Biochemist: The target is the PRD domain of the Bacillus subtilis transcription antiterminator LicT: NIINITKVMQEILSIVKYHFKIEFNEESLHYYRFVTHLKFFAQRLFNGTHMESQDDFLLDTVKEKYHRAYECTKKIQTYIEREYEHKLTSDELLYLTIHIERVVKQA

The starting antibody Fv, numbered sequentially along each chain, is: VH: QVQLVQSGAEVKKPGASVKVSCKASGYLSKDASFNWMRQAPGQGLEWMGWIKPKDRETTYADKFQGRVTFTLDTSISTAYMELSRLRSDDTAVYYCARMVAIGDGKALAKWGQGTLVTVSS VL: DVVMTQSPLSLPVTLGQPASISCRSSQSLVDSKGNNYLHWYLQKPGQSPQLLIYLASNQDWGVPDRFSGSGSGTDFTLKISRVEAEDVGVYYCMQNLDDRVTFGQGTKLEIK

The two are predicted to dock like this:
Amino acid sequence: NIINITKVMQEILSIVKYHFKIEFNEESLHYYRFVTHLKFFAQRLFNGTHMESQDDFLLDTVKEKYHRAYECTKKIQTYIEREYEHKLTSDELLYLTIHIERVVKQA
Amino acid sequence: QVQLVQSGAEVKKPGASVKVSCKASGYLSKDASFNWMRQAPGQGLEWMGWIKPKDRETTYADKFQGRVTFTLDTSISTAYMELSRLRSDDTAVYYCARMVAIGDGKALAKWGQGTLVTVSS
Amino acid sequence: DVVMTQSPLSLPVTLGQPASISCRSSQSLVDSKGNNYLHWYLQKPGQSPQLLIYLASNQDWGVPDRFSGSGSGTDFTLKISRVEAEDVGVYYCMQNLDDRVTFGQGTKLEIK
Repeated sequence: NIINITKVMQEILSIVKYHFKIEFNEESLHYYRFVTHLKFFAQRLFNGTHMESQDDFLLDTVKEKYHRAYECTKKIQTYIEREYEHKLTSDELLYLTIHIERVVKQA
Repeated sequence: QVQLVQSGAEVKKPGASVKVSCKASGYLSKDASFNWMRQAPGQGLEWMGWIKPKDRETTYADKFQGRVTFTLDTSISTAYMELSRLRSDDTAVYYCARMVAIGDGKALAKWGQGTLVTVSS
Repeated sequence: DVVMTQSPLSLPVTLGQPASISCRSSQSLVDSKGNNYLHWYLQKPGQSPQLLIYLASNQDWGVPDRFSGSGSGTDFTLKISRVEAEDVGVYYCMQNLDDRVTFGQGTKLEIK
């Protein structure tokens, strides 16, 4: 699974890079936290486990506040759901959007 | 990643049956159905029905009810479509596809390469 | 069955110009949560159909931003903001609200 985890992480990073047309600051704390989050996300994907879903209200708020980051998250959602037949939870979408917003604002 | 590989082209006589295979690889949800479509030469896409791996529940389009049978061999992740009592107007490319959960719904996101079945006397 | 009607059936377009394809269903495609079960596919010459837009307006992974979908209920539109040579093929709308799939007739897009 380590090879598959790395592949998913690299593809997600590529989706973000292409969506925003940026180069990541790979020395930043936000980049490190994003990559760490992606690692745990990919582990859950291949283990078949889910992050506990809480409250869709937070996701609705983040959709509006961080619109561009949320649009990027939707591309990632589509990639994962179509390529790995794994439905993402509201919490997974929420945290991807927040991490993307932080890492791209710093770029 | 999900990939679908179908069996090779077939030539059949009217009245015969054909069985097309669709082998799936990658990470497969048991809730995602295998859907079958066909496309006659120069024509549009026509849905034939689906089979769900979880419980082998099937749905057939009315046009094909009584002539088509969908089966699964879950040990090799392969779906089969068998169409009986073939006629010349059954000549078509037959596709399998996975109905994948996507966003708040589902769509036919992964398609096989197609299988040409030619029915001629 | 739900009937899906596309227009136009043939769409010659000058390279670099916009294109628009309409799809109308015989009944509403909205589920109880407000999602429109209408999807767009492109079948390039000699290839299998590929998903472009799902649930009326969402781009599938890897689909260029020049493709967009809109509409709700019974009337839907696919737009290409600037047509490129690789966009040639037959476009299909598809509904699956009732777990029974119906395709439109197809719209053949050609570069003139």

Structural biologist: Every structure and outcome we discuss is computed rather than measured, so the effects are plausible but unconfirmed.

Biochemist: What does VH S29→R do?

Structural biologist: VH S29, in CDR-H1, hydrogen-bonds through its backbone to target E85. With arginine, predicted affinity is lower, so the starting design remains the parent. No reliable binding pose emerges, which leaves the cause unclear.

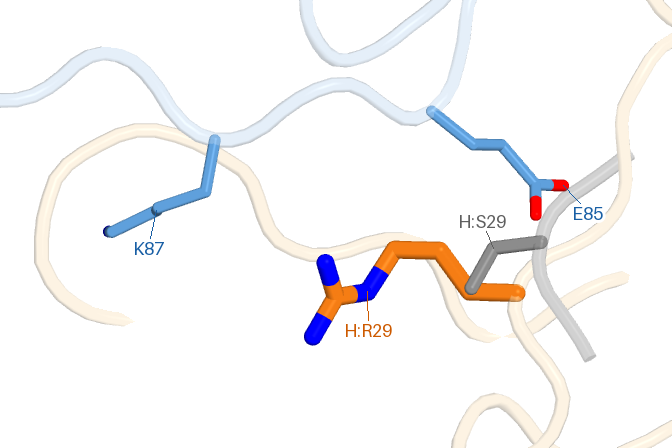
VH S29→R near target E85 and K87, with the old side chain gray, the new one orange and target residues blue. Here and below, any dashes link polar atoms that lie close in one sampled model; the discussion ignores those that don't recur across predictions.

Biochemist: And the pair VH L28→K/S29→R?

Structural biologist: VH L28 only grazes target E85, the serine's partner. Predicted affinity is about unchanged, and the parent stays. VH K28 hydrogen-bonds to the backbone of target L45, and both new residues bond to target E85 through their backbones. The lysine appears to offset the arginine's cost, perhaps by anchoring the loop.

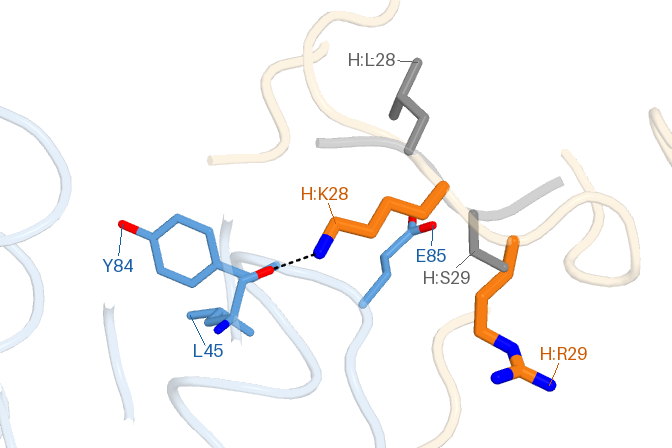
VH L28→K/S29→R with target L45, Y84 and E85.

Biochemist: What about VH Y27→F/A32→K?

Structural biologist: In CDR-H1, VH Y27 hydrogen-bonds to target N4 and rests against target F46 and Y84, while VH A32 hardly reaches target E85. This variant comes out far behind in the prediction. It has no dependable pose, and I can't separate losing the hydroxyl from adding a long, charged side chain.

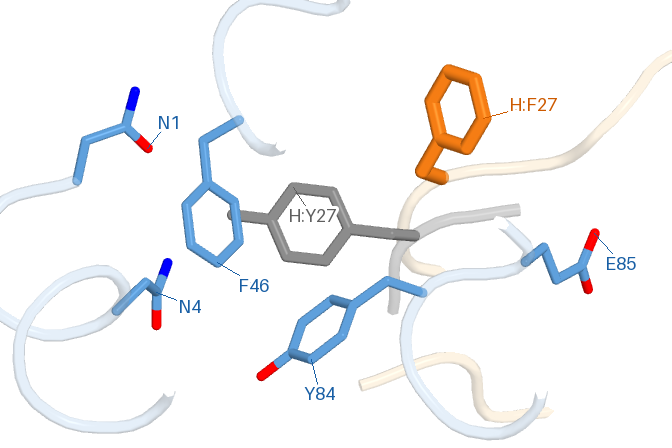
VH Y27→F with target N4, F46 and Y84.

Biochemist: How does VH L108→F fare?

Structural biologist: This CDR-H3 leucine has no consistent target contact. The variant is a slightly better predicted binder and becomes the parent. Phenylalanine makes no steady contact either, but VL W61 now leans on target R82, suggesting an indirect effect through packing within the antibody.

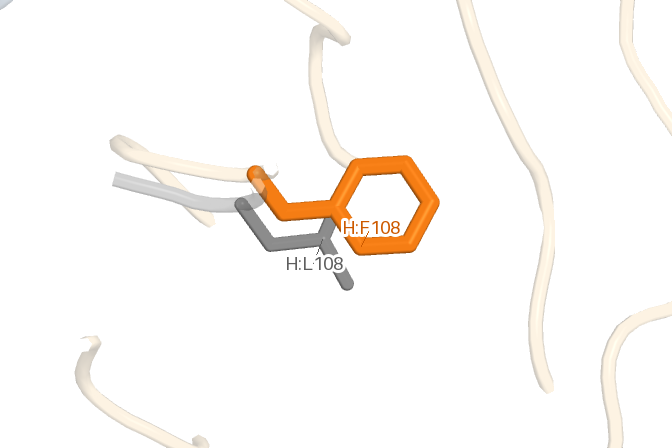
VH L108→F, with no target residue near enough to show.

Biochemist: Suppose we make VH R98→E/VL Y54→R.

Structural biologist: VH R98, in CDR-H3, forms a salt bridge with target E85, and framework VL Y54 packs against and hydrogen-bonds to target T78. The pair is predicted to be severely damaging and is dropped. No trustworthy pose results. Glutamate could repel target E85, though either mutation might be responsible.

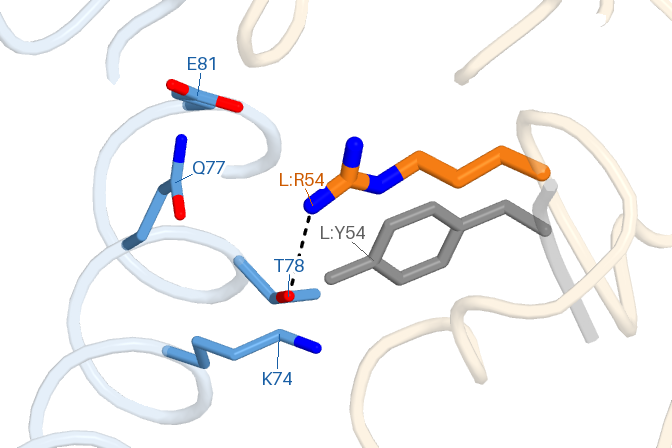
VL Y54→R with target K74, Q77, T78 and E81.

Biochemist: What happens with VH V100→I?

Structural biologist: This CDR-H3 valine sits against target E85. The mutation is predicted to be tolerated, without a gain, so it isn't kept. The larger isoleucine also reaches target R82, but VH A109 loses its backbone hydrogen bond to that arginine. Those changes may cancel.

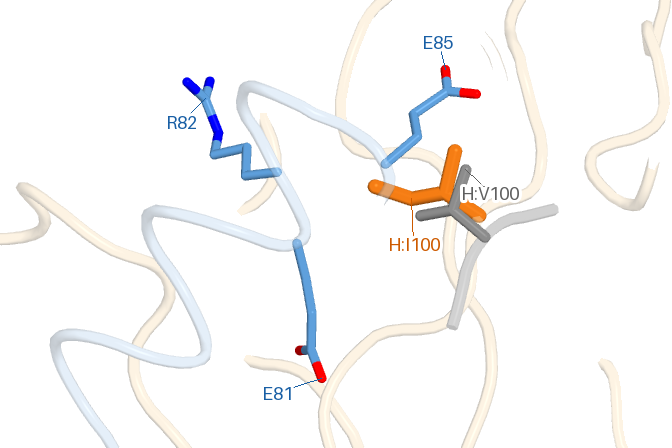
VH V100→I with target E81, R82 and E85.

Biochemist: And VH V100→I/VH A101→P/VL Q59→R?

Structural biologist: Beside the valine, VH A101 touches target K87, while VL Q59, in CDR-L2, brushes target T78. Predicted affinity is probably lower, and the parent stands. Proline lies against target E85, H86 and K87, and the arginine finds no steady partner. VH I102 leaves target T78 and VH A109 again loses its bond, so the added packing may come at the expense of the loop's fit.

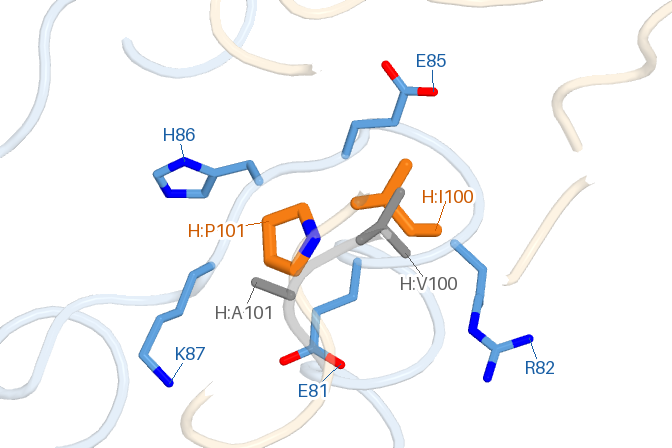
VH V100→I/A101→P with target R82, E85, H86 and K87.

Biochemist: What about VH V100→I/VL Y37→Q?

Structural biologist: The valine contacts target E85, whereas VL Y37, in CDR-L1, has no stable contact. This is probably a poorer predicted binder, and it is set aside. Neither new side chain gains a partner. Backbone bonds from VH G103 to target K87 and VH A109 to target R82 disappear, hinting that CDR-H3 sits less well.

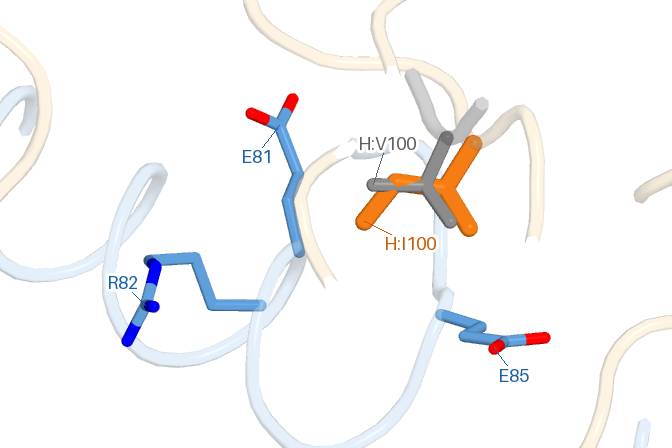
VH V100→I beside target E81, R82 and E85.

Biochemist: How about VH P53→D/VH I102→L/VL Q59→R?

Structural biologist: VH P53, in CDR-H2, has no steady contact. VH I102 rests on target T78, which VL Q59 skims. Predicted affinity is much higher, and all three mutations enter the parent. Leucine now packs against target E81 and R82, while the other two positions still make little or no contact. VH Q1 also gains hydrogen bonds to target E11 and Y79. Leucine's branching may suit the carbon stretches of those charged side chains, but no mutation can take sole credit.

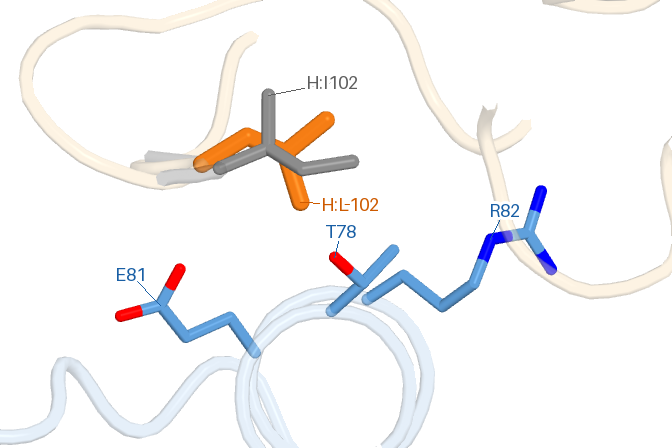
VH I102→L with target T78, E81 and R82.

Biochemist: What does VL D60→E do?

Structural biologist: This CDR-L2 aspartate forms a salt bridge with target R82. Glutamate comes out behind in the prediction, so aspartate stays. The antibody adopts a different pose, with VL E60 pairing with target K87 but lying near the like charge of target E81. Side-chain length seems to matter here even when charge is preserved.

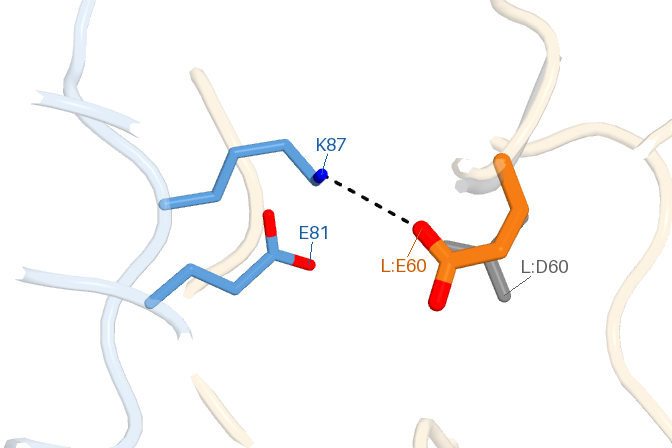
VL D60→E with target E81 and K87, the old binder overlaid on the new pose.

Biochemist: And VH Y27→M/A101→H?

Structural biologist: In this parent, the tyrosine bonds to target N4 and touches target F46, and the alanine meets target K87. The pair is predicted to be advantageous and is carried forward. Methionine gives up the hydrogen bond and nestles against target L45, F46 and Y84, while histidine keeps the alanine's contact. A flexible, nonpolar side chain may fit that hydrophobic patch better, though this variant doesn't separate the two mutations.

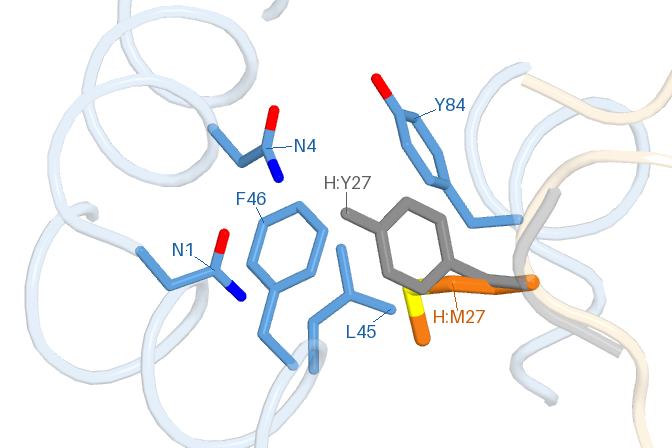
VH Y27→M with target N4, L45, F46 and Y84.

Biochemist: What of VH L102→N/VH G103→S/VL R59→S?

Structural biologist: The leucine lies against target E81 and R82, the glycine backbone bonds to target E81 and K87, and the arginine grazes target T78. The result is a poorer predicted binder, leaving the parent in place. VH N102 makes a backbone bond to target K87, but both serines scarcely touch the target. Although VH D104 gains a salt bridge to target K87, that apparently doesn't replace the lost packing and glycine bonds.

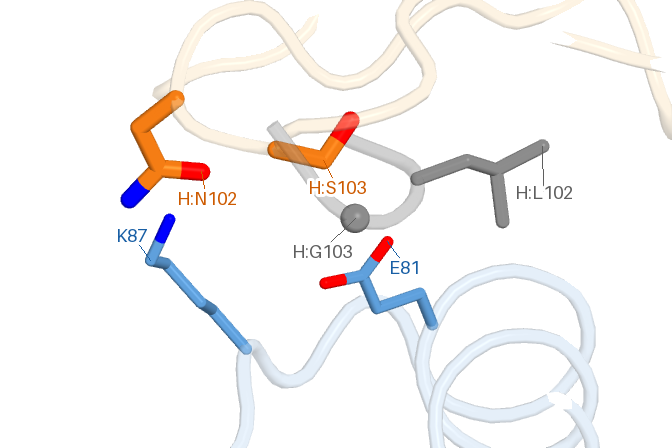
VH L102→N/G103→S with target E81 and K87, the old binder overlaid on the new pose.

Biochemist: How does VL D60→S/W61→Y compare?

Structural biologist: The aspartate pairs with target R82, and the neighboring tryptophan covers target I15, K75, Y79 and R82. The prediction puts this variant about level, so the parent is retained. Serine loses the salt bridge, while tyrosine hydrogen-bonds to target E11 and packs against target E11, T78 and Y79. These contacts may compensate, making the bridge dispensable in this setting.

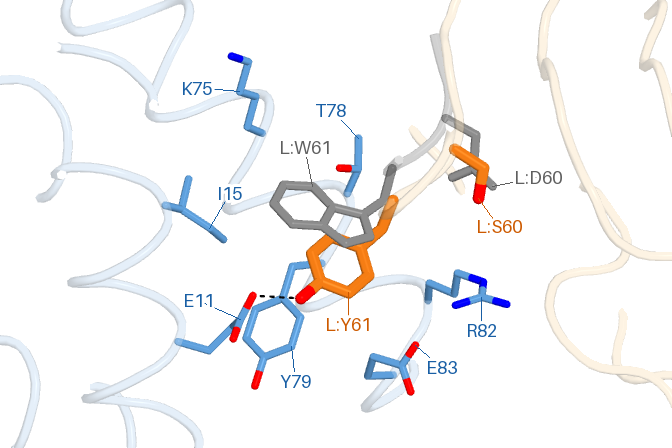
VL D60→S/W61→Y with target E11, I15, T78, Y79 and R82.

Biochemist: What happens with VH M27→Y alone?

Structural biologist: Methionine contacts target L45, F46 and Y84. Predicted affinity is lower with tyrosine, so methionine remains. Tyrosine hydrogen-bonds to target N1 and N4 but keeps only target F46 from the patch. Since VH H101 is unchanged, this isolates methionine's benefit and suggests that covering the patch is worth more than those polar bonds.

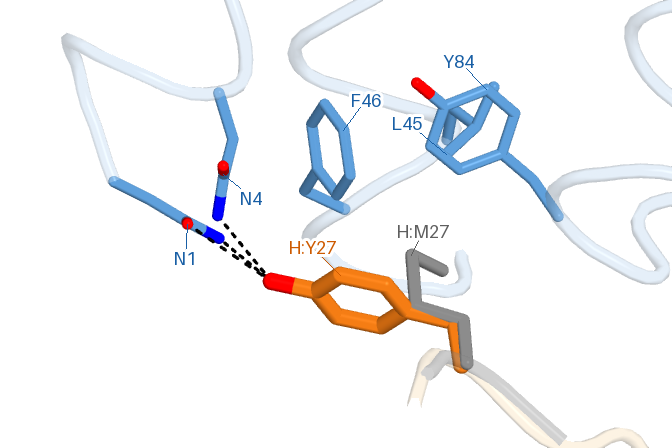
VH M27→Y with target N1, N4, L45, F46 and Y84.

Biochemist: And VH V100→K/VH A109→F/VL Y54→Q?

Structural biologist: The valine touches target E85. The alanine packs against target R82 and bonds to it through its backbone, and the tyrosine holds target T78. Predicted affinity is far lower, and the variant is discarded. Without a credible pose, I can only suggest crowding in CDR-H3 or loss of the tyrosine's contacts.

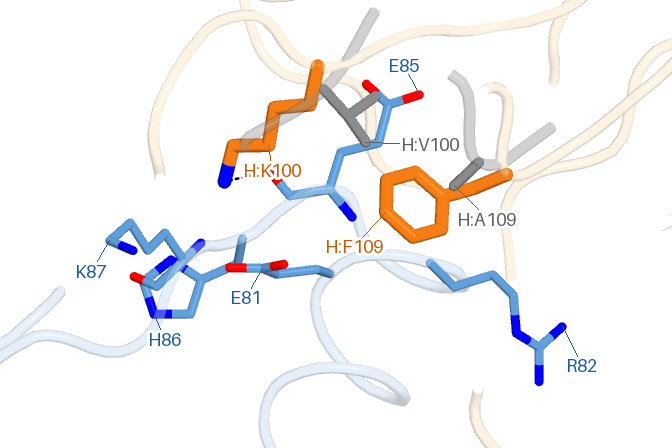
VH V100→K/A109→F with target E81, R82, E85 and K87.

Biochemist: Which design is best overall?

Structural biologist: The one carrying VH Y27→M/P53→D/A101→H/I102→L/L108→F and VL Q59→R. It is a far better predicted binder than the start, with a confidently modelled interface: VH: QVQLVQSGAEVKKPGASVKVSCKASGMLSKDASFNWMRQAPGQGLEWMGWIKDKDRETTYADKFQGRVTFTLDTSISTAYMELSRLRSDDTAVYYCARMVHLGDGKAFAKWGQGTLVTVSS VL: DVVMTQSPLSLPVTLGQPASISCRSSQSLVDSKGNNYLHWYLQKPGQSPQLLIYLASNRDWGVPDRFSGSGSGTDFTLKISRVEAEDVGVYYCMQNLDDRVTFGQGTKLEIK

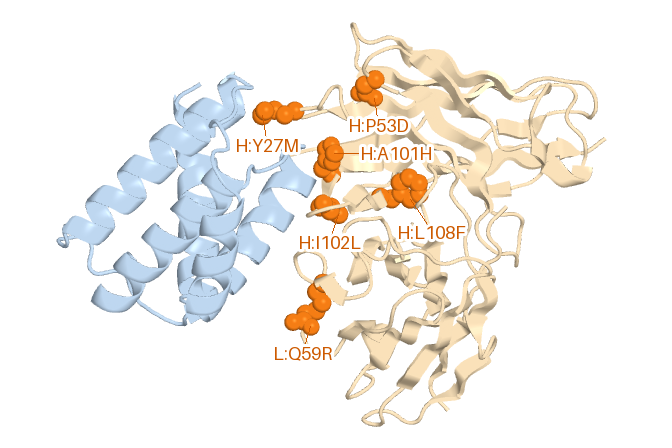
The final complex, with the target pale blue, the binder pale orange and side chains that differ from the start as orange spheres.

Biochemist: So what does this target want from a binder?

Structural biologist: The predictions favor a grip on the target's helix from T78 to Y84 and the loop after it. Complementary charges pair VH R98 with target E85, VH K110 with target E83, and VL D60 with target R82. Backbone hydrogen bonds come from VH V2, S29, G103 and A109, and aromatic VL Y54 and W61 meet target T78 and Y79, respectively. Nonpolar packing is favored too, most clearly methionine at VH 27 against target L45, F46 and Y84, and less certainly leucine at VH 102. Valine suffices at VH 100.

The predictions argue against arginine alone at VH 29 and glutamate at VL 60, although serine at VL 60 is tolerated alongside tyrosine at VL 61. They also disfavor combinations that reverse the charge at VH 98, replace VL Y54, or put polar or bulkier residues at VH 100, 102, 103 and 109 in place of the final design's, though the blame within those combinations is unresolved.